# Minibinder substitutions against an MmcQ/YjbR family protein

The target is an MmcQ/YjbR family DNA-binding protein from Rhodobacterales.

Target sequence: MPSPEPVLSSWPELRALALSLDLPGVIETTAWDHPVLKAHGKMWTWWSPKIDAAVFKADRDEVEMLHAADPATFLLHPHYAGHGLLLVAQGRIDPGWARARLISTWRSMAPKRLLKAWEAGQG

Starting binder: MSRAERVRRLLAHYRRQGRPPFSQVLELIRDPRARRELVRRVARLLRRGSPEEAFRELERAARAQ

Predicted structure:
Amino acid sequence: MPSPEPVLSSWPELRALALSLDLPGVIETTAWDHPVLKAHGKMWTWWSPKIDAAVFKADRDEVEMLHAADPATFLLHPHYAGHGLLLVAQGRIDPGWARARLISTWRSMAPKRLLKAWEAGQG
Amino acid sequence: MSRAERVRRLLAHYRRQGRPPFSQVLELIRDPRARRELVRRVARLLRRGSPEEAFRELERAARAQ
């Protein structure tokens, strides 16, 4: 049964969760004067102070579906439209979901050799 | 714990809180092609105003994984 962990409400909380996954190829840096996490040299997750939301990668159709299902949690914003970016409102970020999403997107961006080596070491 | 049992426990947790866990159940779909096809079907049902049917479709797919 999933344990009720507190929802994430800030970049420091999202950052800490993401780094706790201990995934190779993850670095913290700055893009557009904002802190971001990159995986495998690509944008992975960050925070939008403009809308107080976490930003994750997602397929465009998934973004639209999730917004339709829960518009208070999964936001749309013209600045992020069409870029395959899922916006999750502060205070509504489920940590279990966030871990799964971060791992899933990290895997999708990983070079194939790195992914195979990492999965072999996971047992 | 089986996938079906994991889905049942997740649903019980969120149903008590009155929130259908679309995103959480979606993350249980591991195959990217199946996930994309499912998302399109679920989105269609949501657009038709059938959110209960949309979630049941998502739930069925997660249990079949």

All structures here were predicted, and every effect on binding was computed from those models rather than measured.

## Helix 1 and the target's N terminus

The first candidate put arginine in place of the binder's His13, which had packed against the target's Pro2. The substitution was computed to be favorable, and this candidate became the incumbent, the design on which further substitutions were made. Arg13 held no steady contact in this model, and the binder's Glu27 stopped packing on the target's Arg101, so the contacts did not explain the gain.

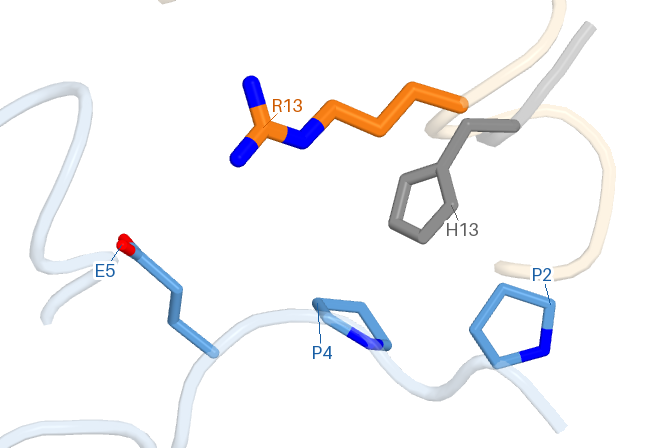
Arginine in place of His13 near Pro2, Pro4 and Glu5, with the old side chain gray, the new one orange and target residues blue. Only one of the repeated predictions is pictured each time, with dashes for its possible hydrogen bonds; the text goes by what most predictions agree on, which may be fewer bonds.

## Along the target's Met65 and Ala69

Arginine was next tried in place of Ala43, a helix 3 residue resting on the target's Met65. This was computed to be unfavorable and was dropped. Arg43 still touched Met65, packed on the target's Glu64 and formed salt bridges with Glu64 and Asp61. Exposed salt bridges often yield little once lost hydration and side-chain freedom are paid for, which may be why they did not compensate for replacing a compact nonpolar residue.

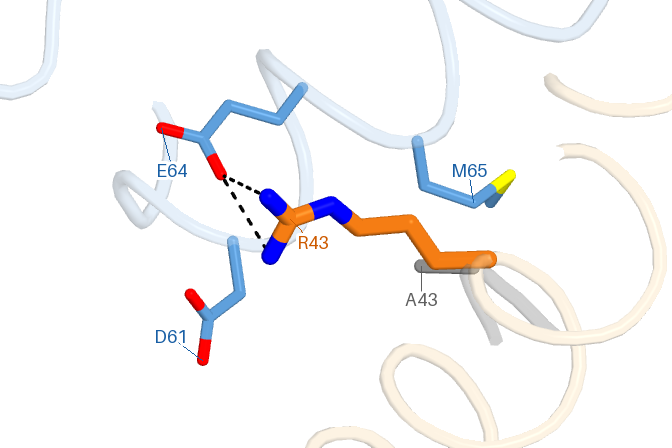
Arginine in place of Ala43, with the target's Asp61, Glu64 and Met65.

In helix 2, methionine went in place of Phe22, whose ring lay against the target's Ala69. The computed effect was strongly unfavorable, and phenylalanine stayed. The candidate could not be placed on the target with confidence. Perhaps a flexible chain could not supply the broad, rigid surface of the ring.

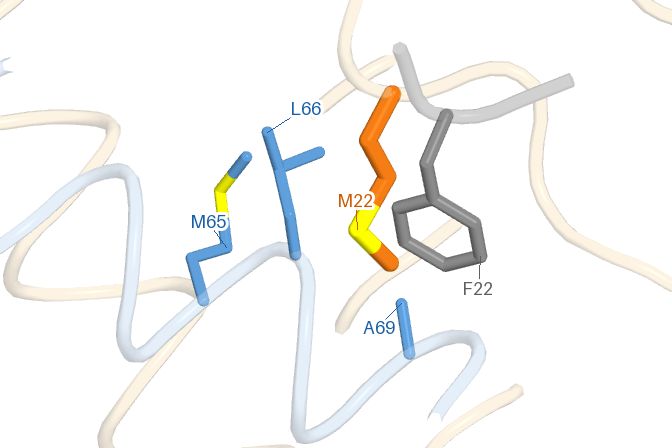
Methionine in place of Phe22, with the target's Met65, Leu66 and Ala69.

## Around the target's Asp94 and Trp97

Another candidate had histidine in place of Gln17, a helix 1 residue without a lasting target contact. It was computed to be unfavorable and set aside. His17 made no steady contact either, but the binder's Tyr14 lost its packing on the target's Asp94, suggesting an indirect effect.

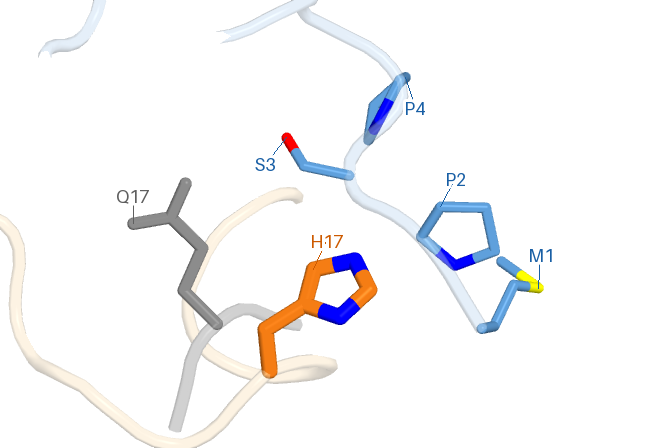
Histidine in place of Gln17, with the target's Met1, Pro2, Ser3 and Pro4.

Threonine was then put in place of Gln24, which only grazed the target's Asp94 and Trp97 from helix 2. The substitution was computed to be highly unfavorable, so the incumbent stood. Thr24 grazed the same residues, but the binder's Tyr14 lost both its hydrogen bond and its packing with Asp94. Threonine branches at the beta carbon and fits helices less well than glutamine, so it may have disturbed the local geometry.

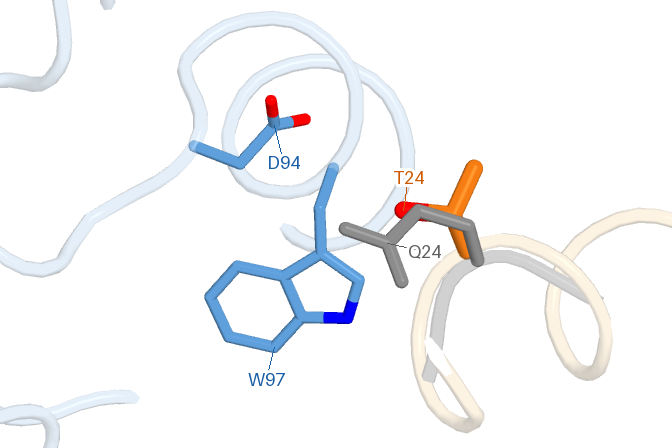
Threonine in place of Gln24, with the target's Asp94 and Trp97.

Next door, alanine went in place of Ser23, which had packed on the target's Leu66, Phe74 and Trp97. Computed to be favorable, this substitution joined Arg13 in a new incumbent. Ala23 kept Phe74 and Trp97, though not Leu66. The binder's Gln24 now packed on Trp97, its Glu27 packed on the target's Arg101 again, and its Arg40 formed a salt bridge with the target's Asp61. Removing a hydroxyl from a hydrophobic patch probably lowered the cost of burial, and alanine also favors a helix.

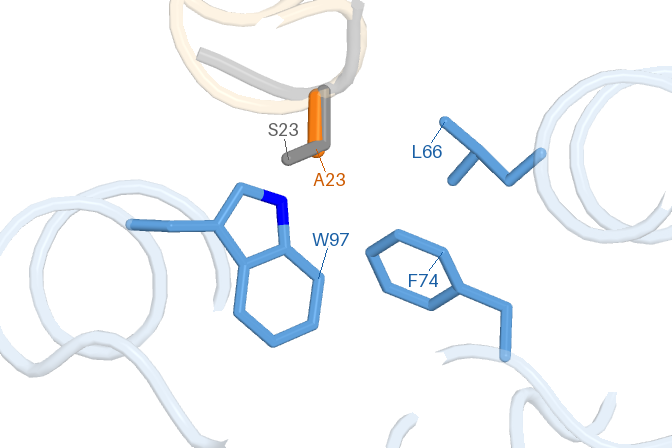
Alanine in place of Ser23, with the target's Leu66, Phe74 and Trp97.

## Arginines on the binder's periphery

Leucine was tried in place of Arg63, in helix 4 and out of contact with the target. The result was computed to be unfavorable, and arginine was kept. Leu63 also stayed clear of the target, while the binder's Tyr14 stopped packing on the target's Asp94. The link between these sites was not evident.

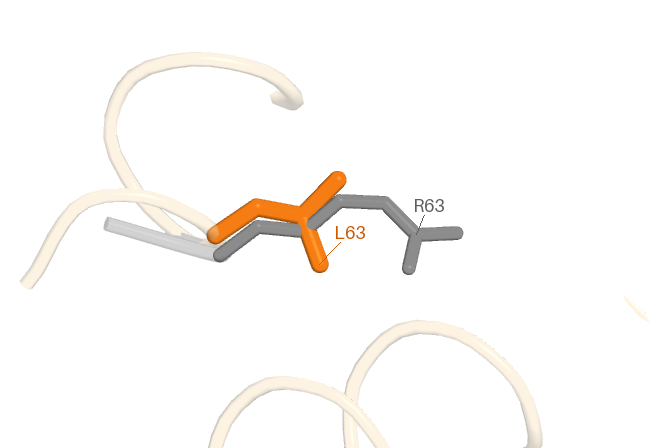
Leucine in place of Arg63, with no target residue near enough to draw.

Lysine in place of Arg47 altered a helix 3 position with no persistent target contact. This was computed to be essentially neutral, leaving the incumbent unchanged. Lys47 found no steady partner either, and retaining a long, positive side chain probably made the exchange easy to absorb.

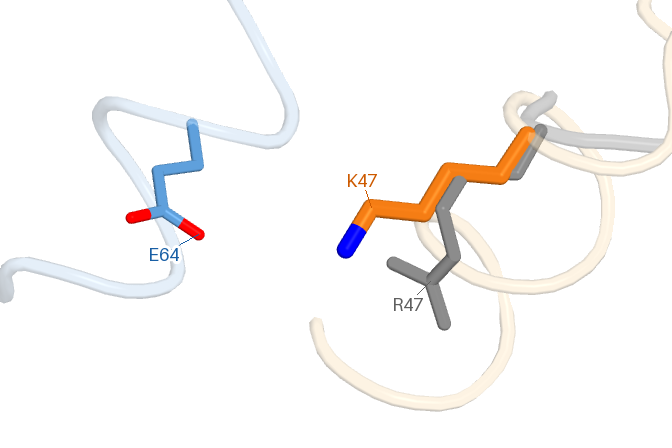
Lysine in place of Arg47, with the target's Glu64.

Back in helix 1, isoleucine went in place of Arg15, which likewise had no regular partner on the target. The candidate was computed to be markedly unfavorable and was discarded. Ile15 formed no steady contact, and nothing in the interface contacts accounted for so large a loss.

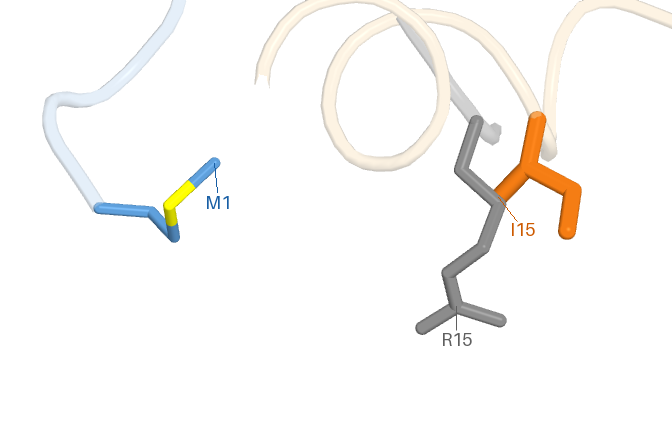
Isoleucine in place of Arg15, with the target's Met1.

## The target's acidic residues and their surroundings

Tyrosine was put in place of Arg35, a helix 3 residue that formed a salt bridge with the target's Glu62 while lying near the like charge of its Arg101. The computation found this strongly unfavorable, and Arg35 remained. Tyr35 offered Glu62 a hydrogen bond instead. The binder's Leu26 gained packing on the target's Met65, but its Gln24 came off the target's Trp97. The charge pairing was apparently worth more than relief from the nearby repulsion.

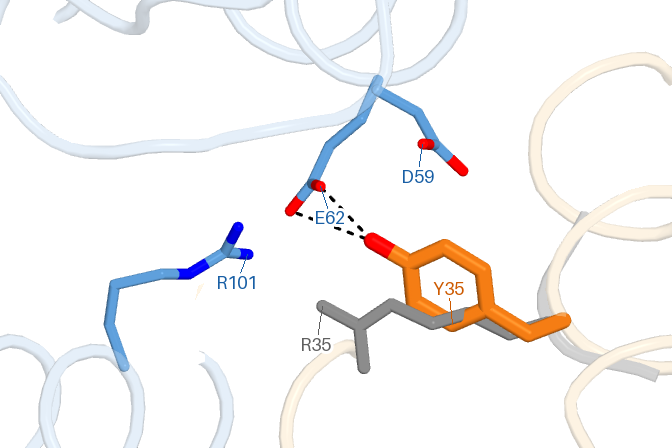
Tyrosine in place of Arg35, with the target's Asp59, Glu62 and Arg101.

Glutamate in place of Gln17 revisited a position without steady target contacts. It was computed to be unfavorable and was not adopted. Glu17 made no lasting contact, though the binder's Arg13 paired with the target's Asp94 and its Ala23 reached the target's Leu66. Meanwhile the binder's Tyr14 lost its hydrogen bond and packing with Asp94, and its Arg19 lost a salt bridge to the target's Asp70. Both replacements at position 17 loosened Tyr14, so glutamine may help keep that region in position.

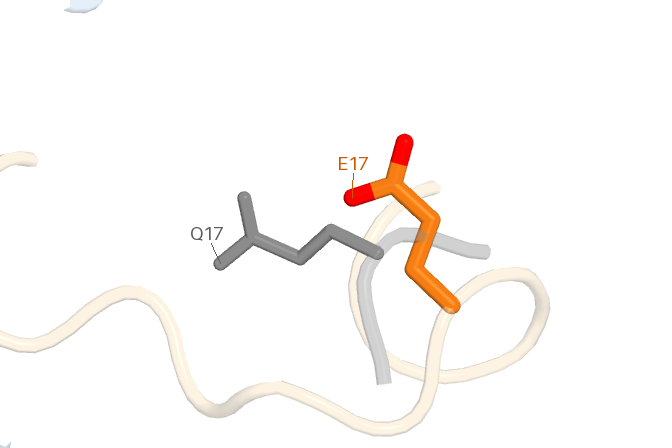
Glutamate in place of Gln17, with no target residue within drawing range.

A further candidate carried leucine in place of Arg15, which had no steady hold on the target. The effect was computed to be very unfavorable, and the incumbent was retained. Leu15 gained no contact, and the bridge from the binder's Arg19 to the target's Asp70 disappeared. Since helix-friendly leucine fared poorly along with isoleucine, lost charge or added hydrophobic surface seemed a likelier cause than branching.

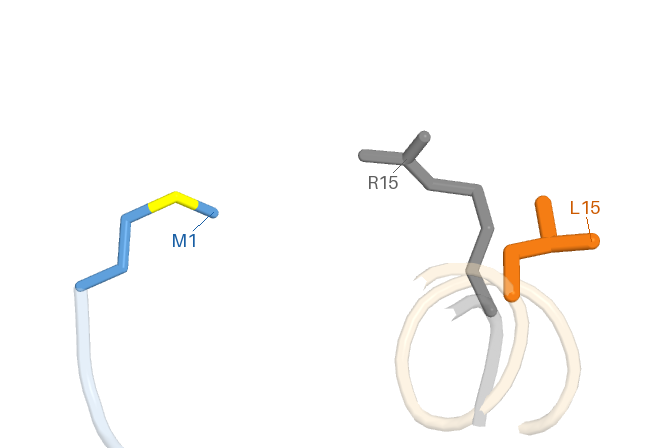
Leucine in place of Arg15, with the target's Met1.

Methionine went in place of Val39, which nestled against the target's Asp61, Glu62 and Met65 from helix 3. This was computed to be unfavorable, so valine stayed. Met39 touched the same residues and the binder's Arg40 gained packing on Asp61, but its Leu46 lost Met65. The longer side chain may have pushed the helix slightly off the surface.

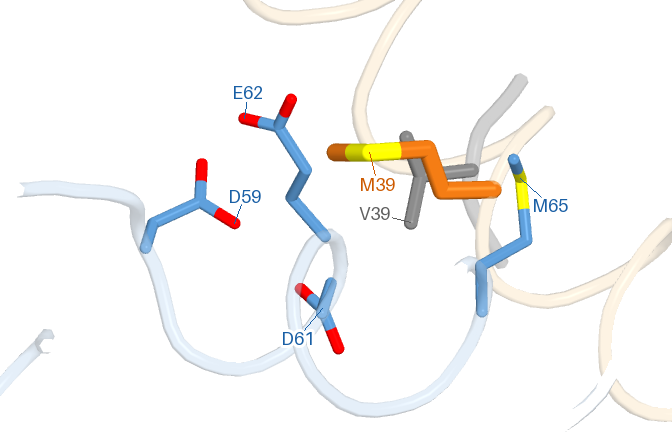
Methionine in place of Val39, with the target's Asp59, Asp61, Glu62 and Met65.

Phenylalanine in place of Tyr14 removed the hydroxyl from a residue that both hydrogen-bonded to and packed on the target's Asp94. The substitution was computed to be unfavorable and went no further. Phe14 only brushed Asp94, and a new salt bridge to it from the binder's Arg13 did not make up the difference. The hydroxyl probably anchored the ring there.

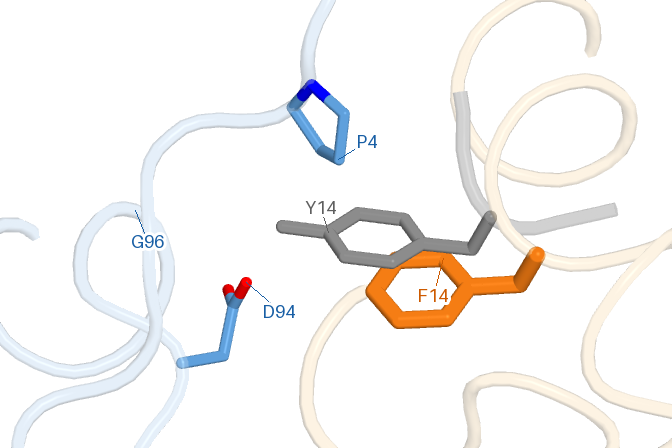
Phenylalanine in place of Tyr14, with the target's Pro4, Asp94 and Gly96.

Alanine was tried in place of Arg19, a loop residue that bridged to the target's Asp70 close to the positive charge of its Arg92. The outcome was computed to be unfavorable, and the arginine was kept. Ala19 scarcely reached the target's Ala69 and Asp70, although the binder's Ala23 picked up the target's Leu66. As at position 35, the salt bridge seemed to outweigh a neighboring like charge.

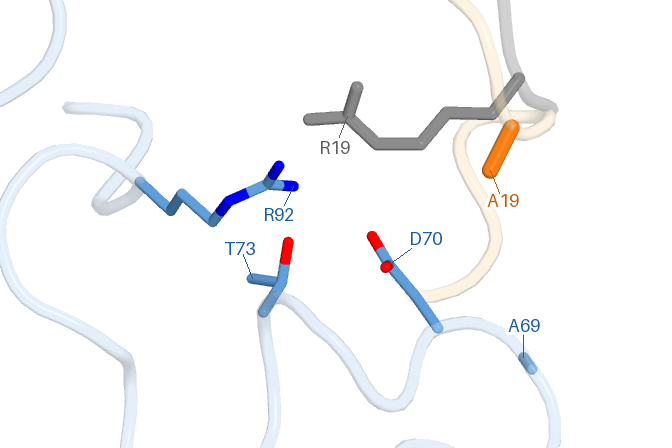
Alanine in place of Arg19, with the target's Ala69, Asp70, Thr73 and Arg92.

Phenylalanine then went in place of Val39, against the target's Asp61, Glu62 and Met65. It was computed to be severely unfavorable, and the incumbent held. Phe39 kept those partners, the binder's Leu26 gained the target's Met65 and Leu66, and its Glu27 hydrogen-bonded to the target's Trp97. Yet the binder's Leu46 again lost Met65. A rigid ring was probably even harder than methionine to accommodate in a space suited to valine.

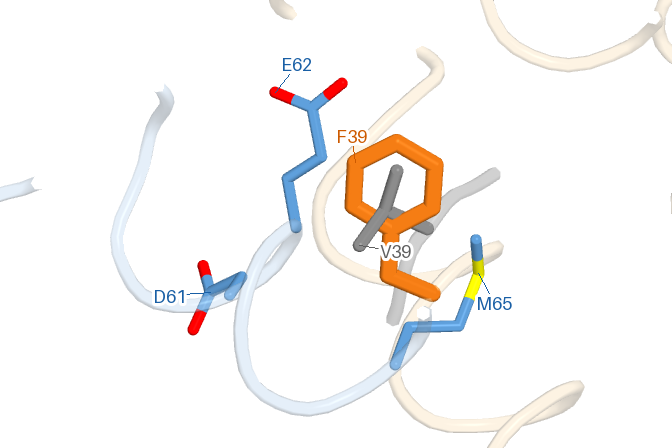
Phenylalanine in place of Val39, with the target's Asp61, Glu62 and Met65.

## Helix 1 beside the target's Met1

Valine was put in place of Arg16, which had no consistent target contact. This substitution was computed to be unfavorable and was rejected. Val16 had no steady contact either, leaving the cause unclear, though valine's low helix propensity could have contributed.

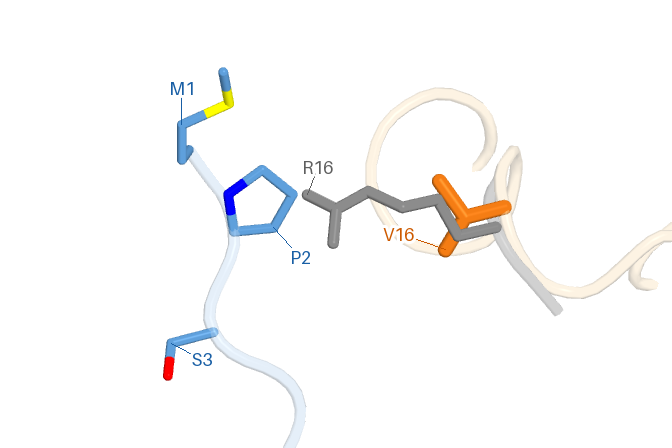
Valine in place of Arg16, with the target's Met1, Pro2 and Ser3.

## The interface as a whole

The best design overall carried arginine in place of His13 and alanine in place of Ser23. Together they were computed to be strongly favorable relative to the start, with a confidently predicted interface. In this model, Arg13 formed a salt bridge with the target's Glu5, which had not been seen when it was introduced.

Final binder: MSRAERVRRLLARYRRQGRPPFAQVLELIRDPRARRELVRRVARLLRRGSPEEAFRELERAARAQ

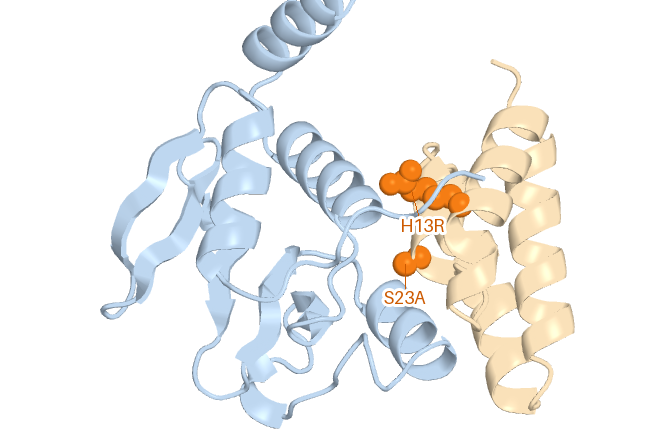
The final complex, with the target pale blue, the binder pale orange and the side chains that differ from the start as orange spheres.

The predictions favored close nonpolar packing: alanine at binder position 23 against the target's Phe74 and Trp97, phenylalanine at 22 on its Ala69, and compact Val39 and Ala43 on its Met65. The binder's Leu26, Val42 and Leu46 extended that surface but were never varied.

Around this core, the models favored positive binder residues facing target acids: Arg19 with Asp70, Arg35 with Glu62 and, less consistently, Arg13 with Glu5. The binder's Tyr14 was best left with its hydroxyl for the target's Asp94. Salt bridges from the binder's Arg40 to Asp61 and Glu27 to Arg101 were present but untested.

The predictions argued against extra bulk at binder positions 39 and 43, the replacements tried for Gln17 and Gln24, and hydrophobic residues in place of Arg15, Arg16 or Arg63, even though those arginines had no steady contact with the target.